The surface this nanobody covers is a group of helices and an adjoining loop on its target, a bacterial transglycosylase SLT domain-containing protein. Every structure shown and everything said about binding comes from computation, not measurement.

Target: MSGSVKYLHFLHHRYFRDPETDELNRWLVTFAACNAGPAKVTRLRTEAGSMGFDPNTWFRNVELVAAKRIGRETVQYVSNIYKRQRRPCNSGGATC

Starting nanobody: QVQLQESGGGLVQAGGSLRLSCATSTHTDGSLGTAWFRQAPGKEREFVAVLFSPGGNTDYANSVKNRFTISRDNAKNTVYLQMNSLKPEDTAVYYCAALSFSGGPSYDFFYDNWGQGTQVTVSS

Predicted starting complex, target first:
């Protein structure tokens, strides 16, 4: 993995590897952890489970607990990343 | 289309300092961070530093650790690269770029919104 994104991959592999979490949601909780810290996100997921939400799904599940416990900043950060997502400009092999 | 804008380059003697600026804007909302890269003549563009937003975590290329510092002034929507103890091998065009998430099916990252660059020349 390129050195410029090692931190993202560290969080993704170290904290969010549950087999029941699909790859999109593992990245979404990873982005939440970039904003709020991995310990805090882990606690939010545990609380979500205890409240009857799915700890393996960010949108409309862990997100709701995050909004309640730590406010809108983390929720907005993850939402903005998701809305902005796009493919690299050289998906055919040409440079960008 | 929309690019980041670098400034602050110039000529400086070895051992000196410069601060580069990268103007960020609403077109970088939803990026995972802002990074600096550099390209010396005849070489490939190389990573220098990244500041992940908004948590403030950073990473640096080994060649610049403890000499360069990346930071952000949220009030000015500007990311800075403070370059201290400059060496002739730091001579390059410096670019800033936004770190972006690629959605499925590959789920990867790439840099976009590259600026036109600012020249840094370090004389011995």
């Amino acid at each position: 993995m390129s050195g410029s994104v090692k931190y993202l991959h560290f969080l993704h592999h170290r904290y969010f590897r549950d087999p029941e979490t699909d790859e999109l949601n593992r990245w979404l909780v990873t982005f939440a952890a970039c904003n709020a810290g991995p310990a805090k996100v882990t606690r939010l997921r545990t609380e979500a489970g205890s409240m009857g939400f799915d700890p393996n799904t960010w949108f409309r599940n862990v997100e709701l607990v995050a909004a309640k416990r730590i406010g809108r900043e983390t929720v907005q950060y993850v939402s903005n990343i998701y809305k902005r997502q796009r493919r690299p400009c050289n998906s055919g092999g040409a440079t960008c | 289309q929309v690019q980041l804008q670098e400034s602050g380059g110039g000529l400086v003697q070895a051992g000196g300092s410069l601060r580069l600026s990268c103007a960020t804007s609403t077109h970088t909302d939803g990026s995972l961070g802002t990074a600096w890269f550099r390209q010396a003549p005849g070489k490939e563009r190389e990573f220098v530093a990244v500041l992940f937003s908004p948590g403030g975590n950073t990473d640096y290329a080994n060649s610049v650790k403890n000499r360069f510092t990346i930071s952000r002034d949220n009030a000015k929507n500007t990311v800075y690269l403070q370059m201290n103890s400059l060496k002739p091998e730091d001579t390059a065009v410096y670019y800033c770029a936004a770190l972006s998430f690629s959605g499925g099916p590959s789920y990867d990252f790439f840099y976009d919104n590259w600026g036109q660059g600012t020249q840094v020349t370090v004389s011995s």

Numbering runs sequentially along each chain, without an antibody scheme. Residues belong to the binder unless marked as the target's. Each round mutates the template, the best design so far, and is compared with it.

## Round 1: L32G

Q: What happens when L32 in CDR1 loses its side chain?

A: L32G is predicted to bind far worse. The leucine rests against target F31 and I81, and with glycine the model finds no reliable placement for the binder. This hydrophobic contact probably helps seat CDR1. The starting design remains the template.

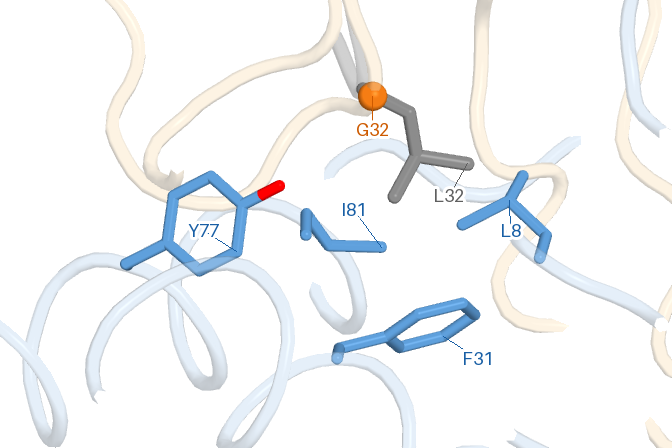
L32G overlaid on the earlier pose near target F31 and I81, with the old side chain gray, the new residue orange and target residues blue. Throughout, dashed lines are the polar contacts of just the one model drawn; the description keeps to bonds found in a majority of the models.

## Round 2: L99S

Q: How does a small polar residue fare at position 99 in CDR3?

A: With L99S, predicted affinity is much lower. L99 lies against target V5, while the serine variant has no trustworthy pose. A short, polar side chain is presumably a poor partner for valine, and L99 stays.

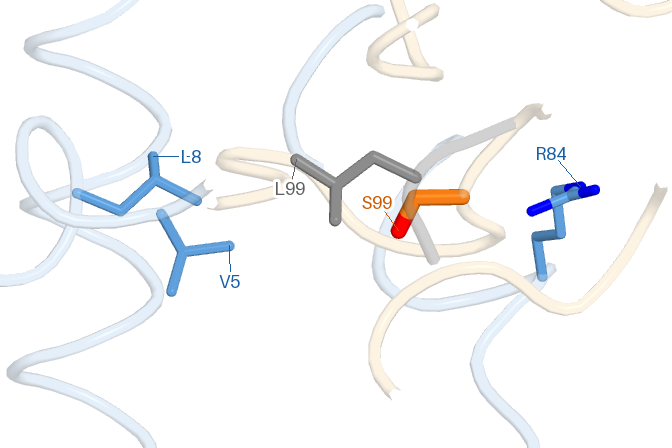
L99S overlaid on the earlier pose, with target V5, L8 and R84.

## Round 3: G30Q+G103T

Q: What follows when glycines in CDR1 and CDR3 gain polar side chains?

A: The modelled interface deteriorates sharply with G30Q+G103T. G30 only grazes target N80, I81 and R84, and G103 grazes target Q85. Such faint contacts do not explain why the variant cannot be placed with confidence. Neither mutation is kept.

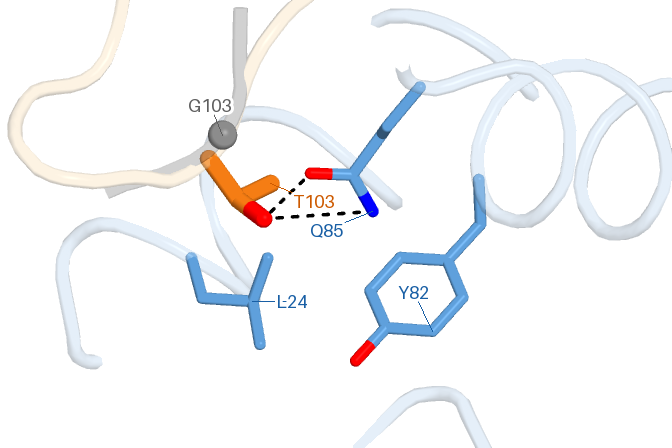
G103T near target L24, Y82 and Q85.

## Round 4: P54Y+Y107M+F109W

Q: What comes of changing a CDR2 proline along with two CDR3 aromatics?

A: P54Y+Y107M+F109W is predicted to weaken binding greatly. In the template, P54 meets target N35 and Y77, Y107 covers target E23, L24 and W27, and F109 sits among target V5, L8, W27 and F31. No dependable pose emerges, and any of the changes could be responsible. The template stands.

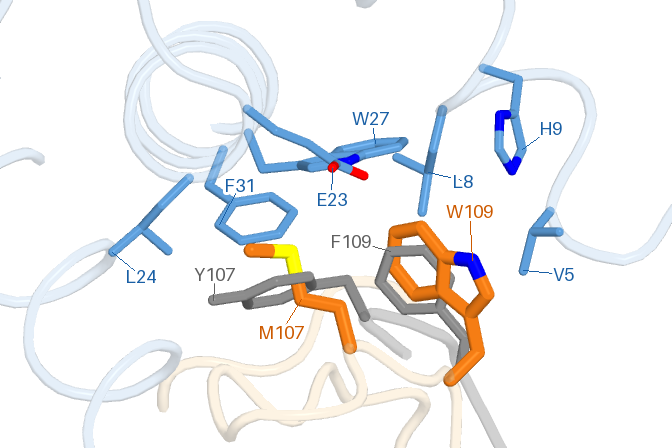
F109W and Y107M with target V5, L8, E23, L24, W27 and F31.

## Round 5: L32Y+S53W+Y107H

Q: How does the binder respond to a new ring in each CDR?

A: Predicted affinity is far lower for L32Y+S53W+Y107H, which is dropped. The mutations alter L32 beside target F31 and I81, S53 whose backbone hydrogen-bonds to target Y77, and Y107 beside target W27. Crowding at 32 or 53 is plausible, but the pose is too uncertain to tell.

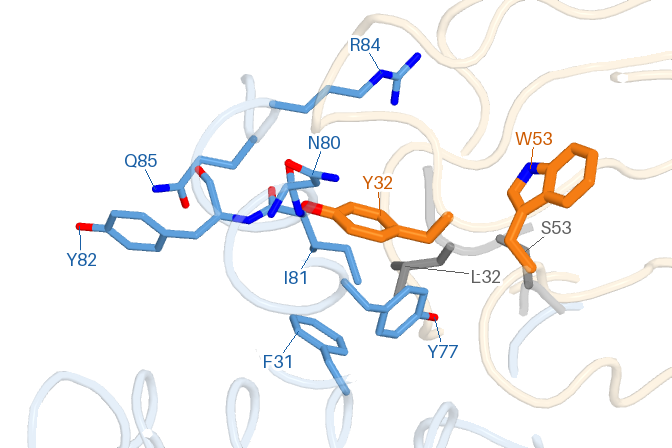
L32Y and S53W overlaid on the earlier pose, near target F31, Y77 and I81.

## Round 6: N57L

Q: What does leucine do in place of asparagine in CDR2?

A: N57L is predicted to bind better. It gives up a hydrogen bond to target Y7 but still lies against that ring, and adds packing and a backbone-to-backbone hydrogen bond with target C34. L32 gains contacts with target L8 and Y77, while S53 and P54 let go of target Y77. The new contacts apparently outweigh the losses, and this design becomes the template.

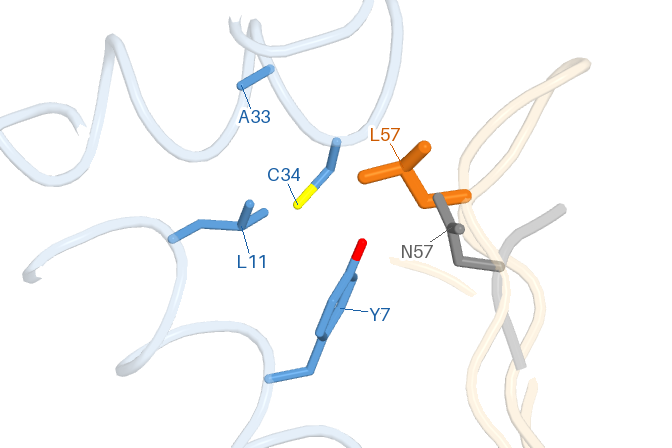
N57L beside target Y7 and C34.

## Round 7: L57T+S100F+G103F

Q: What is the effect of threonine at 57 with two new phenylalanines in CDR3?

A: The modelled interface improves with L57T+S100F+G103F, and the binder shifts. Where G103 only brushed target Q85, F103 nestles among target L24, L28, F31, I81 and Y82. F100 lies against target R84, whereas serine hardly reached target R86. T57 keeps target Y7 but releases C34, and S53 and P54 regain target Y77.

Filling the hydrophobic patch at 103 is an attractive explanation, though no mutation is isolated here. All three enter the template.

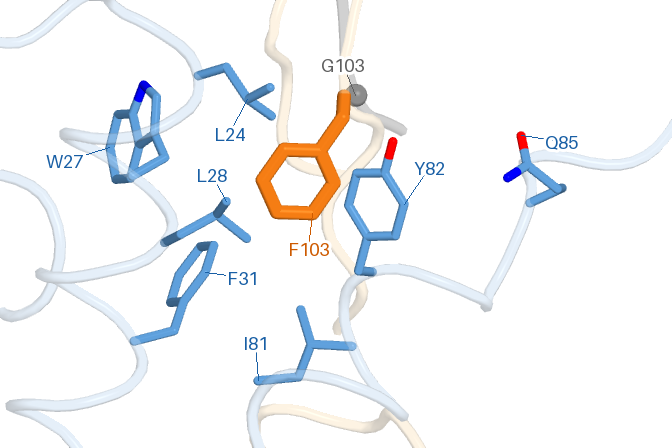
G103F among target L24, L28, F31, I81 and Y82.

## Round 8: F109Y+D112M

Q: What if CDR3 gains a hydroxyl at 109 and loses the charge at 112?

A: F109Y+D112M is predicted to bind worse. F109 contacts target V5, L8, H9, W27 and F31, but tyrosine finds no stable contact in the shifted pose. Methionine cannot form the salt bridges D112 makes with target R84 and R87. Either loss could matter, and the template is unchanged.

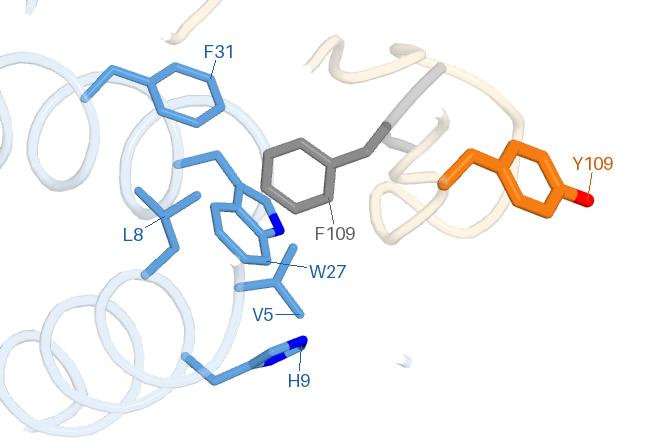
F109Y with target V5, L8, H9, W27 and F31.

## Round 9: F103Y+Y107W+F109M

Q: How do three substitutions among the CDR3 aromatics turn out?

A: F103Y+Y107W+F109M is predicted to weaken binding substantially. The binder moves, and Y103 leaves target L28, F31 and I81 while gaining a backbone hydrogen bond to target Q85. W107 retains the old partners, but M109 loses target F31. Poorer coverage of the hydrophobic patch is a likely cost, so the template keeps its rings.

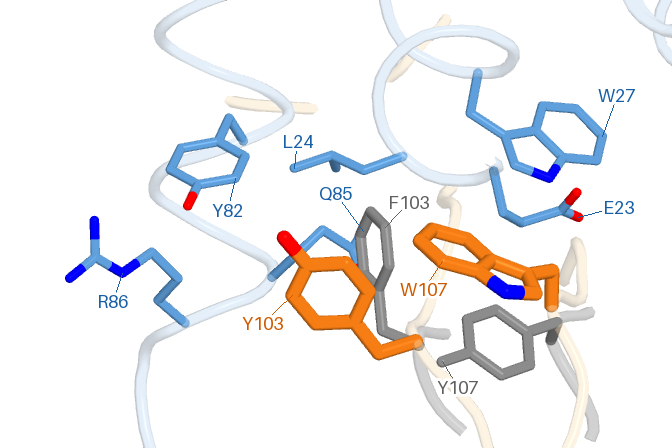
F103Y and Y107W near target L24, W27, Y82 and Q85, with the old binder overlaid on the new pose.

## Round 10: T57R+F101P

Q: What results from arginine in CDR2 and proline in CDR3?

A: Predicted affinity is much lower with T57R+F101P, and neither is retained. R57 still lies against target Y7. P101 keeps target F31 and adds I81 and Q85, but loses target W27 as the pose changes. Proline may both uncover the tryptophan and constrain the loop, although arginine's share is unknown.

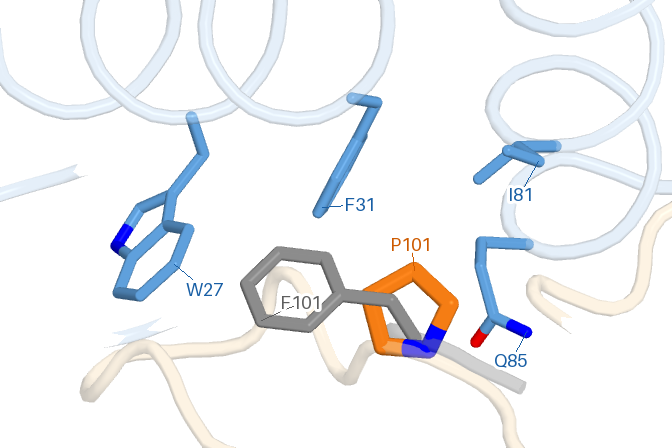
F101P with target W27, F31, I81 and Q85.

## Round 11: G30S+Y107I+D112Q

Q: How does a serine in CDR1 combine with changes at 107 and 112 in CDR3?

A: For G30S+Y107I+D112Q, the modelled interface deteriorates severely. The binder shifts and S30 reaches target R84, but I107 holds only target W27, losing E23 and L24. Neutral Q112 gives up the salt bridges to target R84 and R87. The smaller side chain and missing charge may both contribute. The template stays.

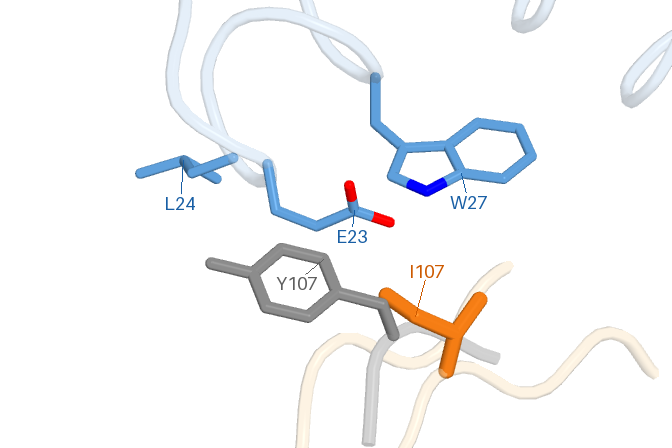
Y107I with target E23, L24 and W27.

## Round 12: T57G+F109Y

Q: What does tyrosine at 109 do alongside glycine at 57?

A: T57G+F109Y is predicted to bind much worse and is set aside. G57 scarcely reaches target Y7, and Y109 retains only target V5 of the phenylalanine's partners. D112 is still present, which suggests its replacement may not have been the only problem in round 8. The hydroxyl may suit this largely nonpolar site poorly.

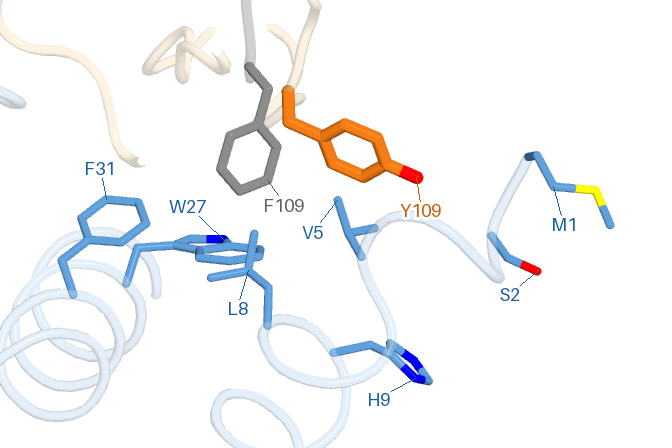
F109Y with target V5, L8, H9, W27 and F31.

## Round 13: T57I+F109Y+D112V

Q: And with branched hydrophobic residues at 57 and 112?

A: T57I+F109Y+D112V gives far lower predicted affinity. In a displaced pose, I57 trades target Y7 for C34 and G37, making the backbone hydrogen bond seen in round 6. Neither Y109 nor V112 holds a lasting contact, and the CDR2 gain apparently cannot compensate. The round 7 template continues.

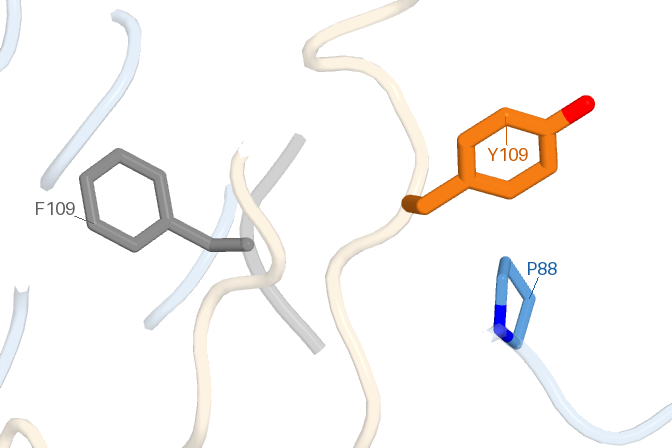
F109Y near target P88, with the old binder overlaid on the new pose.

## Round 14: S31N+S102Q

Q: What happens when serines in CDR1 and CDR3 become amides?

A: S31N+S102Q is predicted to strengthen binding. N31, like the serine, only skims target Y77. S102 hardly reached target R86, but the longer Q102 hydrogen-bonds to its backbone. That bond is the likelier explanation, though the mutations are not tested separately. Both join the template.

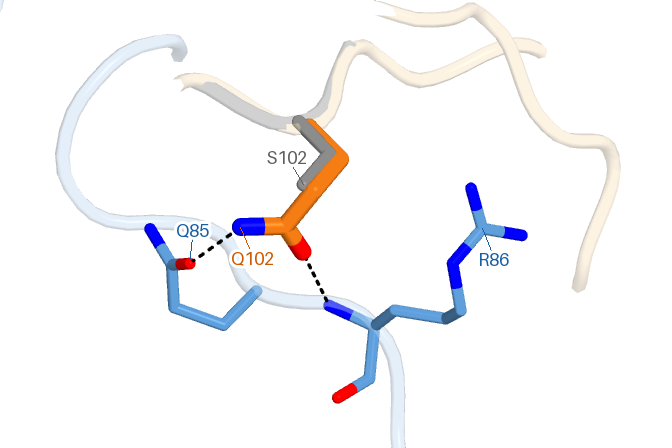
S102Q beside target Q85 and R86.

## Round 15: P54F+F100S+Y111D

Q: What follows from adding an aromatic ring to CDR2 and removing two from CDR3?

A: The modelled interface deteriorates greatly with P54F+F100S+Y111D. F54 keeps target Y77 but loses N35. S100 no longer holds target R84, and D111 lacks the tyrosine's packing and hydrogen bond with target S4. As the binder shifts, F52 also leaves target Y7 and L8. These scattered losses single out no mutation, and none is kept.

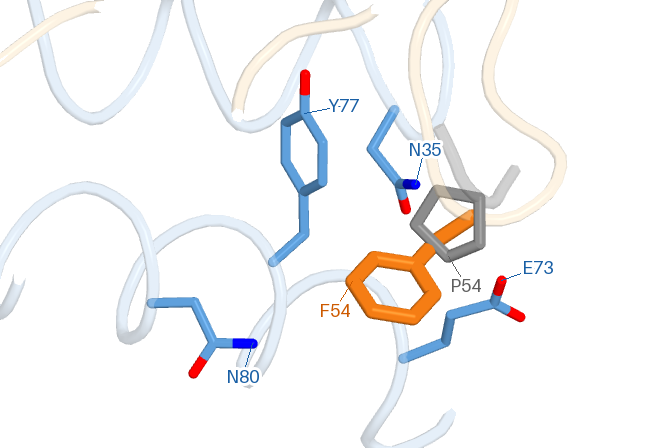
P54F near target N35 and Y77, with the old binder overlaid on the new pose.

## Round 16: P54Y+Y111I

Q: How do tyrosine at 54 in CDR2 and isoleucine at 111 in CDR3 fare?

A: P54Y+Y111I is predicted to bind worse. Y54 exchanges target N35 and Y77 for Y7 and C34, while F52 loses target Y7. I111 makes a backbone hydrogen bond to target R86, but has no hydroxyl to bond with target S4. The new contacts seem not to repay the old, so the template holds.

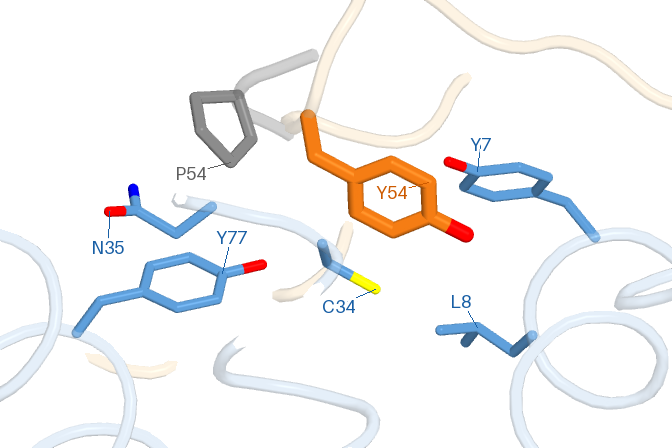
P54Y with target Y7, C34, N35 and Y77.

## Round 17: G30K+F100M

Q: What do lysine in CDR1 and methionine in CDR3 bring?

A: G30K+F100M is predicted to weaken binding sharply. K30 merely grazes target N80 and R84, and M100 lies against target R84 as phenylalanine did. Elsewhere, D108 loses its salt bridge to target R86, and D112 its bridge to target R84, which may explain the decline. The pair is discarded.

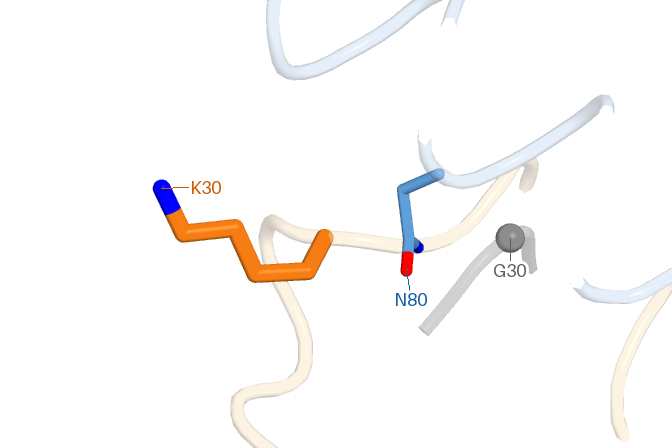
G30K near target N80, with the old binder overlaid on the new pose.

## Round 18: T57Y+F109I+Y111N

Q: What if position 57 becomes aromatic while 109 and 111 lose their rings?

A: Predicted affinity is far lower for T57Y+F109I+Y111N. The pose moves, with Y57 meeting target C34 instead of Y7. I109 keeps only target V5, and N111 loses target S4. The smaller CDR3 side chains probably cover this helix less well. The template is retained.

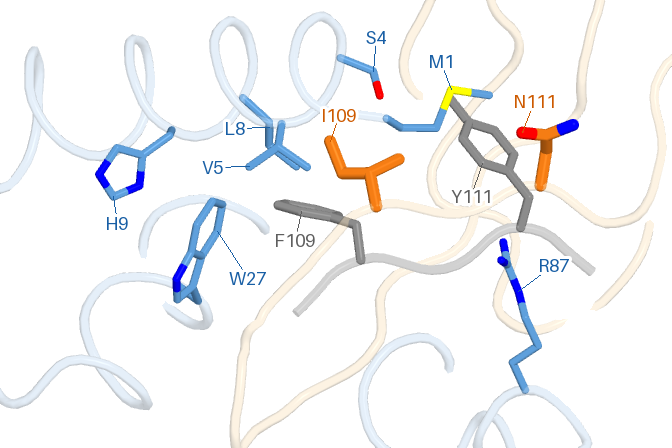
F109I and Y111N with target S4, V5, L8, H9 and W27.

## Round 19: F100M

Q: What does methionine at 100 do on its own?

A: F100M is predicted to bind far worse, so round 17's decline need not involve G30K. M100 still touches target R84, yet D108 and D112 lose their salt bridges to target R84, R86 and R87. The flat ring may help position the arginine-rich loop in a way flexible methionine cannot. F100 stays.

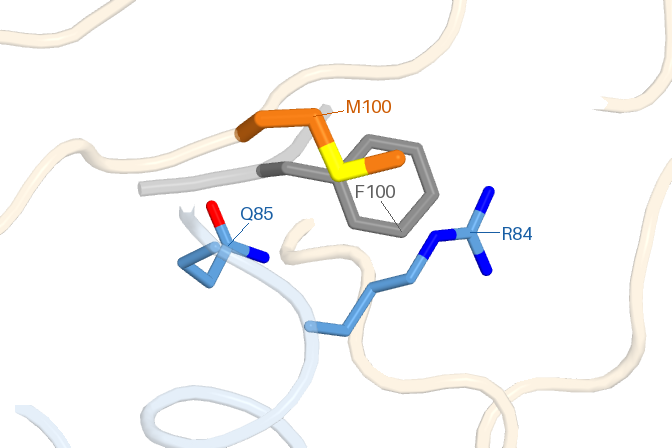
F100M beside target R84 and Q85.

## What the predictions favor

The best design comes from round 14 and carries S31N+N57T+S100F+S102Q+G103F relative to the start. It is predicted to bind far better than the starting nanobody, with a confidently modelled interface.

Final nanobody: QVQLQESGGGLVQAGGSLRLSCATSTHTDGNLGTAWFRQAPGKEREFVAVLFSPGGTTDYANSVKNRFTISRDNAKNTVYLQMNSLKPEDTAVYYCAALFFQFGPSYDFFYDNWGQGTQVTVSS

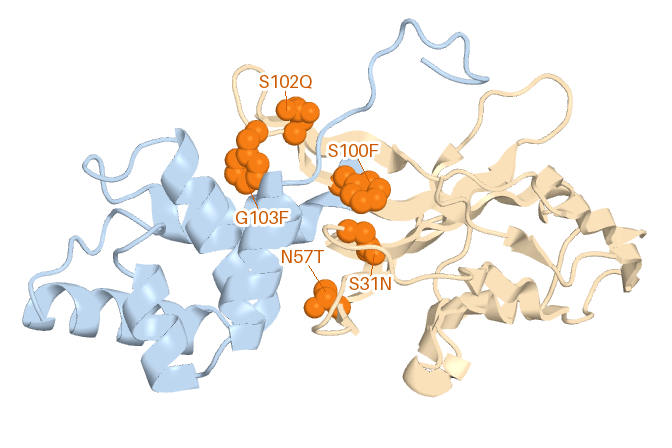
The final complex, with the target pale blue, the binder pale orange and side chains that differ from the start as orange spheres.

On the target's helices, the predictions favor hydrophobic coverage: leucines at 32 and 99, phenylalanines at 101, 103 and 109 around target F31, and Y107 over target L24 and W27. Y111 supplies a ring and a hydrogen bond at target S4. In CDR2, F52 and T57 meet target Y7, while S53 and P54 hold target Y77. Leucine is also accommodated at 57.

At the target's arginine-rich loop, they favor F100 against R84, acidic residues at 108 and 112 for salt bridges, and Q102 reaching the target backbone.

The clearest changes to avoid are glycine at 32, serine at 99 and methionine at 100, each tested alone. Replacing P54, F109, Y111 or D112 also accompanies lower predicted affinity every time, although that evidence comes only from combined mutations.